The target is acyl carrier protein (ACP) from Mycoplasmatota.

Target sequence: MKIQDTIIKKLENLSKKKVDINSKLEDLNIDSLDLADLIIDAEKEFNISIPDEELNKIKSVKEIVILIEKLKS

Starting nanobody, numbered sequentially along the chain: QVQLQESGGGVVGPGGSLRLACAFSGRTDGLRTIAWFRQTPGEERDFVAAINLKFPVTSYGDFVEGRFTITRDNAKNTVNLQMNFLKPEDTADYYCAASLAGHRSEEYAYWGQGTQVTVSS

Predicted structure:
């Protein structure tokens, strides 16, 4: 499953809302603890390590996907 | 298995402070979240605060109103709850709990025995 599809599915499960690549996290009512849990799951699934400072910068689904793709390369 | 042990409870006057500690031991490398709950007899447990064990993120119950601060020391396997400006309404048994779920799980698998906080007027 592609990174984008995985992240969108996880966010739809958390938010109970329709999610696409352009969705903003604030519009999904996702708090920072929810984001941390999602990022920990992503680290395991994609075998990457995401720095603490990157969490504060993430505002949208697209940014999550780009960050994961960059760390996998 | 994971063991949780609370400490730091006691009796204090209104406006006072207490610092609770939750020591966790055992197979702790899978833990995601440590939280504090409180309970008065005959009522459901109320969420107080939670902290992620990997990332520096926290959440608090609305009634906290900035009076409590949750912190962690992963080197010592402890999570602390600094409680300031205590009110009689804060009187309860305080429990720490741990989750392995990895996302928005409200189900905590491990619980301590509790520590009593009494705020007497």
């Amino acid at each position: 499953m592609k990174i984008q599809d995985t992240i969108i599915k996880k966010l739809e499960n958390l938010s109970k809302k329709k999610v696409d690549i352009n969705s903003k996290l604030e519009d999904l009512n996702i708090d920072s603890l929810d984001l941390a849990d999602l990022i920990i799951d992503a680290e395991k699934e994609f075998n990457i390590s995401i720095p603490d400072e990157e969490l504060n910068k993430i505002k949208s689904v697209k940014e999550i996907v780009i960050l994961i793709e960059k760390l996998k390369s | 298995q994971v063991q949780l042990q609370e400490s730091g409870g006691g009796v204090v006057g209104p406006g006072g402070s207490l610092r609770l500690a939750c020591a966790f031991s055992g197979r702790t490398d899978g833990l995601r979240t440590i939280a504090w709950f409180r309970q008065t007899p005959g009522e459901e447990r109320d969420f107080v605060a939670a902290i992620n064990l990997k990332f520096p993120v926290t959440s608090y119950g609305d009634f906290v109103e900035g009076r409590f601060t949750i912190t962690r020391d992963n080197a010592k396997n402890t999570v602390n709850l600094q409680m300031n400006f205590l009110k009689p309404e804060d009187t309860a048994d305080y429990y720490c709990a741990a989750s392995l779920a990895g996302h928005r799980s409200e189900e905590y698998a491990y619980w301590g025995q509790g520590t009593q906080v009494t705020v007497s007027s």

All structures and binding changes here are computed predictions, not laboratory measurements.

## Mutant 1

Variant R32→G + R104→L shows a loss in predicted affinity. The binder's R32, in CDR1, lies against target I40 and forms a salt bridge with D41, while its R104, in CDR3, pairs with target D34. Glycine and leucine only graze ACP. Removing two positive charges from an acidic surface probably explains the loss, and the starting design remains the baseline.

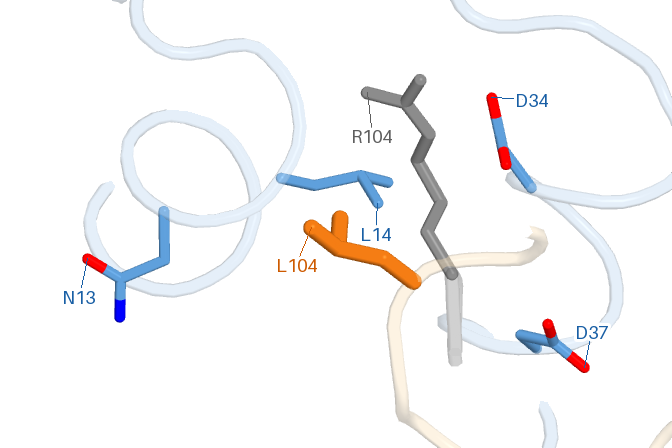
R104→L near target L14, D34 and D37, with the old side chain gray, the new one orange and target residues blue. These views use one predicted model apiece and draw its polar contacts as dashes; only those that persist from model to model count as bonds in the text.

## Mutant 2

The bottom line on R32→K + F55→R is much poorer predicted binding. The binder's F55, in CDR2, nestles among target A36, I39, I40, D52 and L55, a mostly hydrophobic patch. The mutant cannot be placed reliably on ACP. Lysine preserves the charge at 32, so trading the aromatic ring for a charged group is the likelier cause.

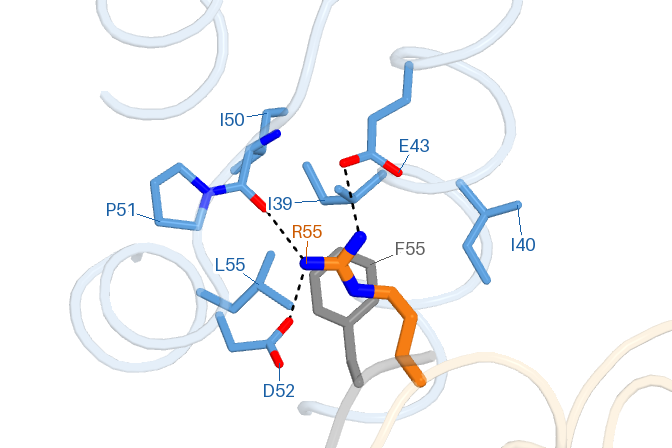
F55→R beside target I39, I40, E43, D52 and L55.

## Mutant 3

With N52→G + G102→P, engagement with the target likely fades sharply. In the baseline, the binder's N52 rests on target A36 and its G102 brushes target D37. No credible complex emerges for the mutant. Glycine may loosen CDR2, while proline restricts the CDR3 backbone and removes an amide hydrogen; either could be responsible.

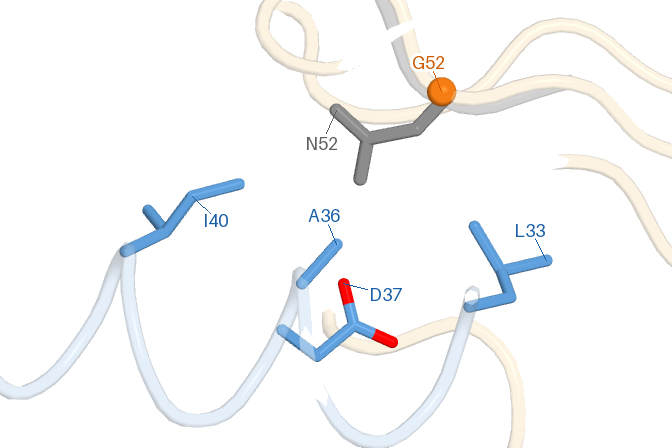
N52→G near target L33, A36, D37 and I40.

## Mutant 4

Modeling suggests that A50→V + F55→I + V57→L greatly loosens binding relative to the baseline. Before substitution, the binder's A50 skims target L33, V57 sits against target S32 and L33, and F55 covers the hydrophobic patch. Afterward, the binding position is uncertain. All three replacements are nonpolar, so CDR2 seems to need particular shapes as well as hydrophobicity.

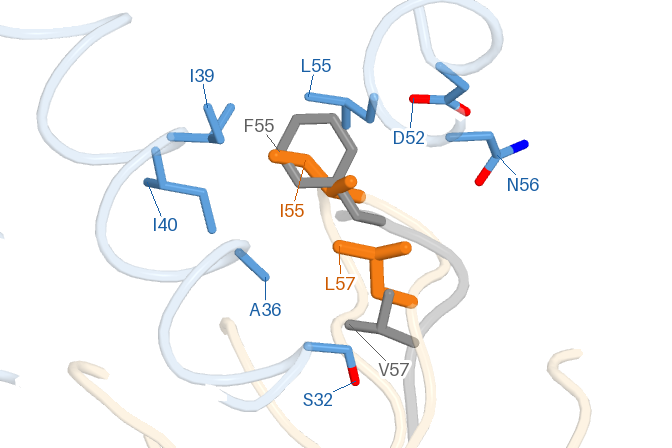
F55→I + V57→L beside target S32, A36, I39, I40 and L55.

## Mutant 5

The K54→M + H103→K mutant should bind far less avidly than the baseline. The binder's K54 lays its chain on target I40 and its charge against E43, whereas H103 has only a glancing contact with target D37. The mutant finds no dependable placement. Methionine cannot form the salt bridge, a plausible cost, though the CDR3 substitution may also matter.

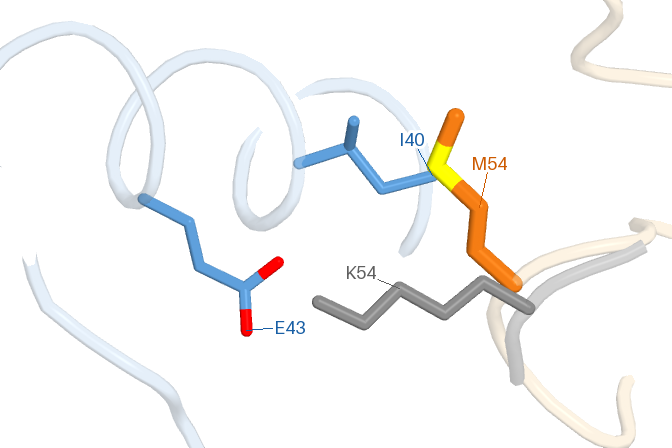
K54→M near target I40 and E43, with the mutant laid onto the baseline's pose.

## Mutant 6

The binder receives G102→S + R104→Y, and the predicted outcome is a decline in binding. Serine loses the glycine's faint contact with target D37. Tyrosine gives up the salt bridge to target D34, instead lying against L14, D37 and L38 and hydrogen bonding to D41. As in mutant 1, the charge at 104 may be hard to replace.

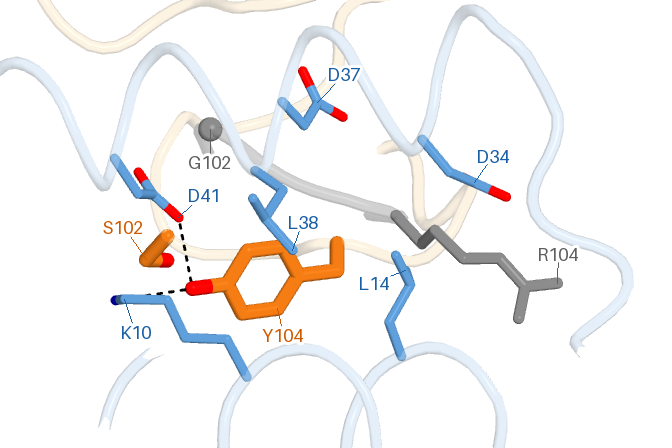
R104→Y + G102→S near target L14, D34, D37, L38 and D41.

## Mutant 7

Variant A101→S + E107→Q shows a gain in predicted affinity. Neither CDR3 position previously holds a steady contact; now S101 brushes target D37, while Q107 stays clear. Elsewhere, target D37 gains a salt bridge from the binder's R32 and a hydrogen bond from its G102 backbone. Serine may settle the loop, and losing a negative charge may ease the approach to acidic ACP. Both substitutions enter the baseline.

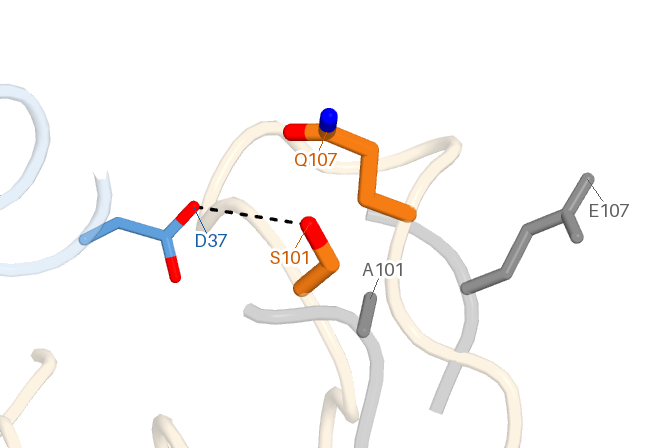
A101→S + E107→Q, shown with target D37.

## Mutant 8

For I51→M + F55→Y + R104→N, the bottom line is much poorer predicted binding. Methionine, like isoleucine, just reaches target L33. Tyrosine keeps the ring's packing and adds hydrogen bonds to target E43 and the I50 backbone. Asparagine exchanges the target D34 salt bridge for contact with L14.

The binder's S59 gains a hydrogen bond to target D31, but its P56 leaves target D52, and its G102 and H103 lose hydrogen bonds to target D37 and D31, respectively. The weakened CDR3 grip probably outweighs the additions.

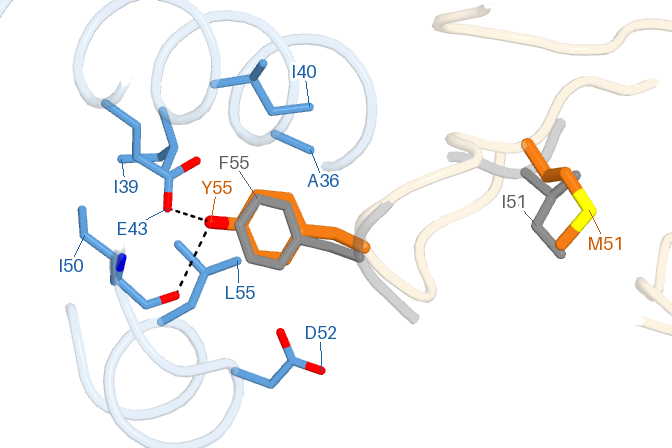
F55→Y + I51→M near target I39, I40, E43, I50 and L55.

## Mutant 9

The V57→F + S101→R + G102→R variant's engagement with ACP likely falls steeply. The original small residues fit against target S32, L33 and D37, and the mutant has no convincing bound arrangement. Arginine would seem to suit an acidic target, but three bulky replacements may crowd these close approaches.

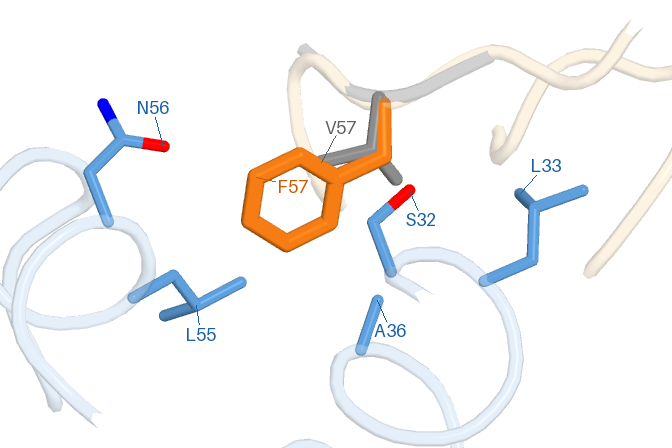
V57→F near target S32, L33 and A36, with the mutant laid onto the baseline's pose.

## Mutant 10

The modeled complex suggests that K54→Y + F55→Y loosens binding. The binder's Y54 still touches target I40 but forfeits the E43 salt bridge. Its Y55 again adds hydrogen bonds to target E43 and the I50 backbone. These neutral bonds may be a poor exchange for the charged pair.

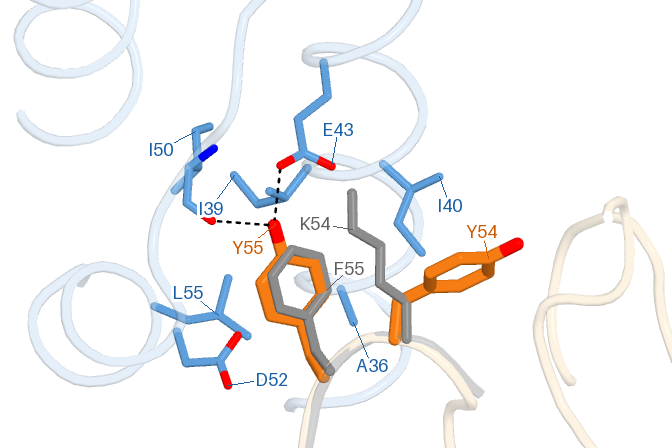
F55→Y + K54→Y beside target I39, I40, E43, I50 and D52.

## Mutant 11

The K54→R mutant should bind more avidly than the baseline. Arginine keeps the contact with target I40 and the E43 salt bridge, then adds a salt bridge to D52 and a hydrogen bond to the I50 backbone. Its broad guanidinium group apparently reaches several partners at once where lysine's amine does not. This single substitution earns the credit and joins the baseline.

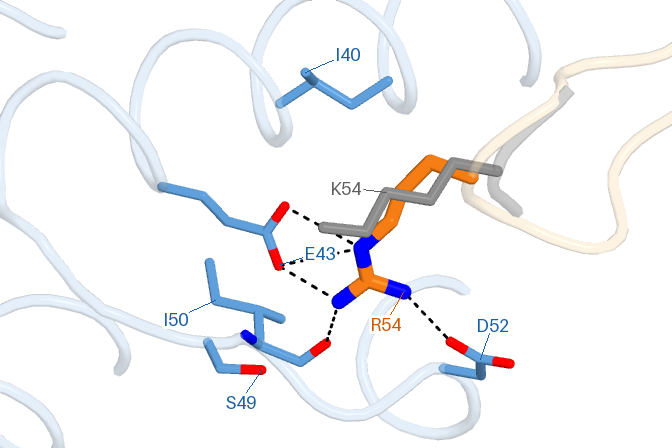
K54→R among target I40, E43, S49, I50 and D52.

## Mutant 12

The next change is F55→S + P56→L, and predicted binding declines severely. The baseline's ring fills the hydrophobic patch while its P56 leans on target D52. The mutant cannot be positioned with confidence. Serine probably leaves the patch uncovered, and losing proline may relax the turn that presents it.

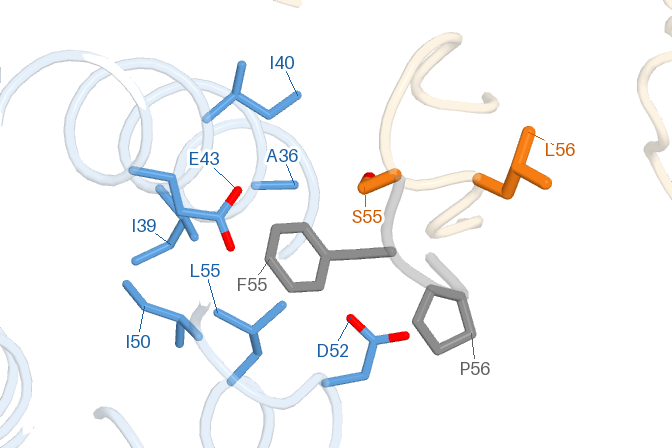
F55→S + P56→L near target A36, I39, I40, D52 and L55.

## Mutant 13

Variant R32→L + F55→E + S101→H shows a large loss in predicted affinity. The binder adopts a different pose. Its L32 touches target D52, abandoning the D37 and D41 salt bridges, and its E55 makes no lasting contact. Its H101 moves to target D52 and L55, hydrogen bonding to E43, D52 and the I50 backbone. Histidine thus occupies part of the ring's former site, apparently without compensating for the lost anchors.

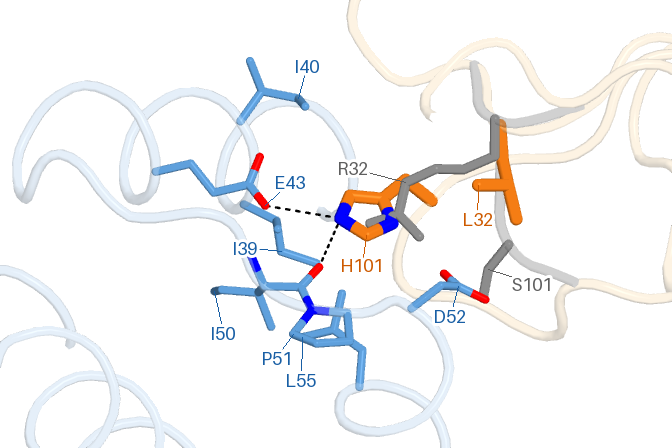
S101→H + R32→L near target E43, I50, D52 and L55, with the old binder laid onto the new pose.

## Mutant 14

The verdict on R32→Y is much poorer predicted binding. Arginine bridges target D37 and D41, despite sitting near the like charge of target K44. Tyrosine lies against D37, I40 and K44 and hydrogen bonds to D41, but both salt bridges disappear, as does the binder's G102 bond to target D37. This single substitution argues strongly for positive charge at 32.

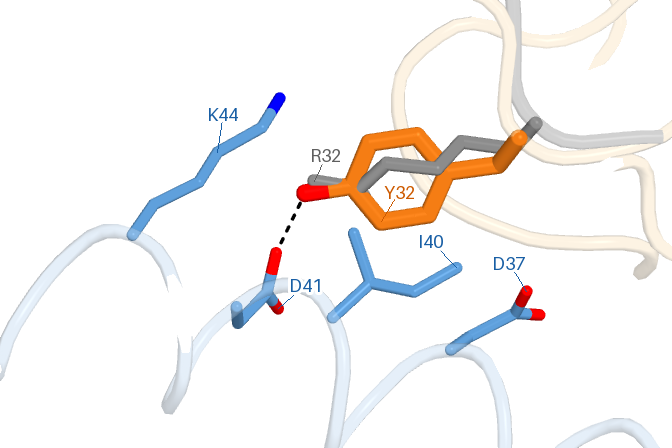
R32→Y beside target D37, I40, D41 and K44.

## Mutant 15

With R32→K + F55→Y, engagement likely fades. Lysine retains both salt bridges, to target D37 and D41, and tyrosine makes its familiar bonds to target E43 and the I50 backbone. The contacts do not explain the decline. Since all three Y55 mutants lose ground, the hydroxyl may carry a burial cost or compete with binder residue 54 for partners.

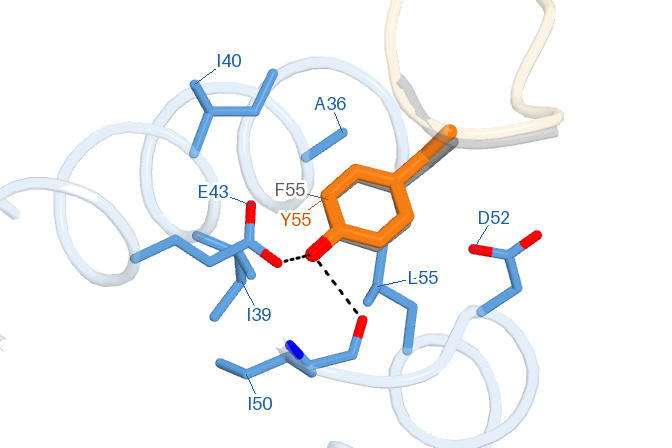
F55→Y among target A36, I39, I40, E43, I50 and L55.

## Mutant 16

Modeling suggests that R54→K + V57→R loosens binding substantially. Lysine surrenders the bonds to target D52 and the I50 backbone. The binder's R57 keeps valine's contacts and adds target A36, a D52 salt bridge, and hydrogen bonds to N56 and the D52 backbone. However, binder R32 and G102 lose their bonds to target D37, and H103 its bond to target D31. Accommodating the long arginine may pull the other loops away.

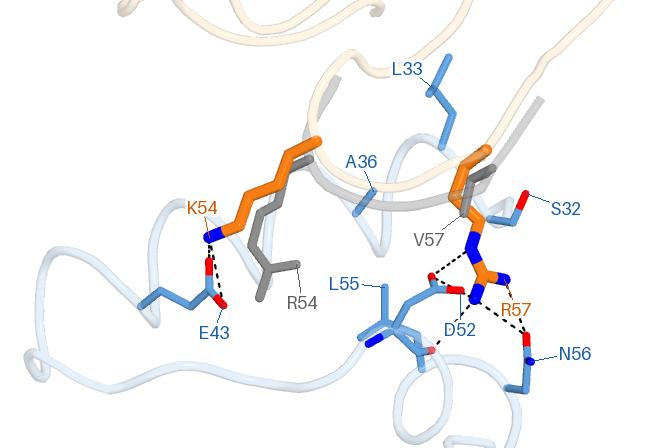
V57→R + R54→K near target S32, L33, E43, D52 and N56.

## Mutant 17

The R32→K + I34→M + A109→L mutant should bind more avidly than the baseline. Lysine keeps the salt bridges to target D37 and D41, packs against D37 and I40, and no longer crowds the positive K44. Binder positions 34 and 109 make no steady target contact before or after. Reduced repulsion or better loop support could explain the gain, and all three substitutions are carried forward.

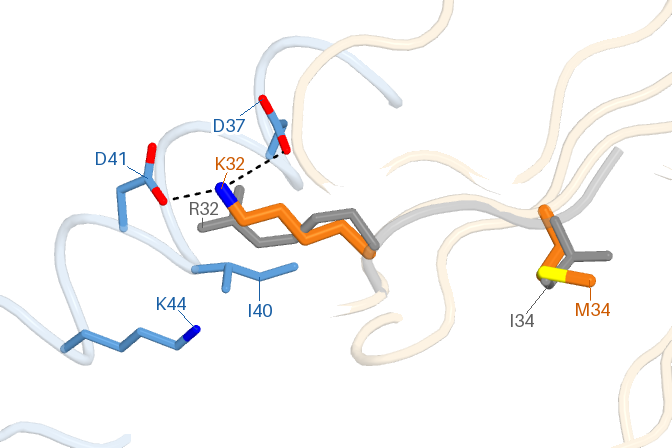
R32→K + I34→M, shown with target D37, I40, D41 and K44.

## Mutant 18

The binder receives R54→L + F55→N + G102→N, and the predicted outcome is a steep decline. No trustworthy complex results. Leucine cannot reproduce arginine's bonds to target E43, D52 and I50, asparagine at 55 poorly suits the hydrophobic patch, and a side chain at 102 may disturb the backbone bond to target D37.

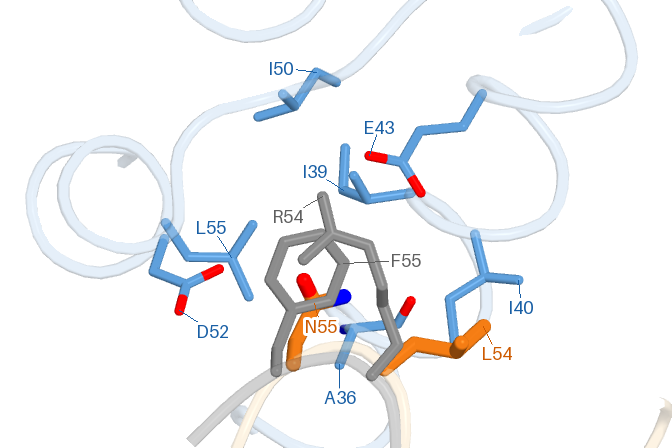
F55→N + R54→L near target I39, I40, E43, I50 and D52, with the mutant laid onto the baseline's pose.

## What the predictions favor

The best design is mutant 17, carrying R32→K + I34→M + K54→R + A101→S + E107→Q + A109→L. Its interface is modeled with confidence, and it is predicted to bind far better than the starting nanobody.

Final sequence: QVQLQESGGGVVGPGGSLRLACAFSGRTDGLKTMAWFRQTPGEERDFVAAINLRFPVTSYGDFVEGRFTITRDNAKNTVNLQMNFLKPEDTADYYCAASLSGHRSEQYLYWGQGTQVTVSS

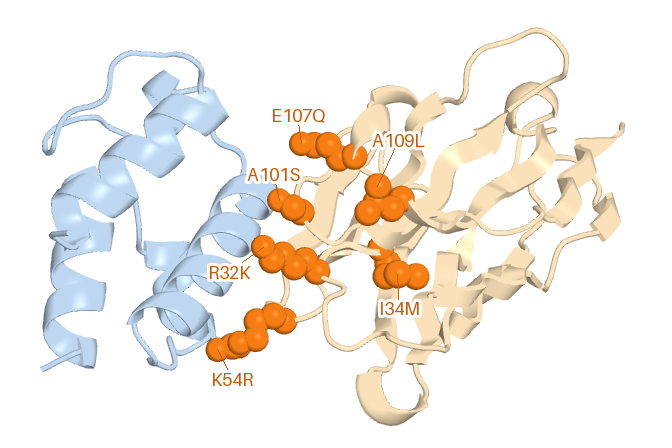
The final complex, with the target pale blue, the binder pale orange and side chains that differ from the start as orange spheres.

The predictions favor a hydrophobic anchor surrounded by well-placed positive charges. The binder's F55 covers target A36, I39, I40 and L55, supported by binder N52, P56, V57 and S59. Every replacement of F55 fares worse, although none is tested alone.

Around that anchor, the binder does best with lysine or arginine at 32 for target D37 and D41, arginine at 54 for target E43 and D52, and arginine at 104 for target D34. Its G102 backbone bonds to target D37, and its H103 to target D31 and D34. The strongest evidence comes from the single substitutions at 32 and 54.

The predictions discourage neutralizing these charges, making position 55 polar, or enlarging positions 57 and 102. Extra contacts at one residue appear to be a poor bargain when they cost the existing bonds to ACP's aspartates.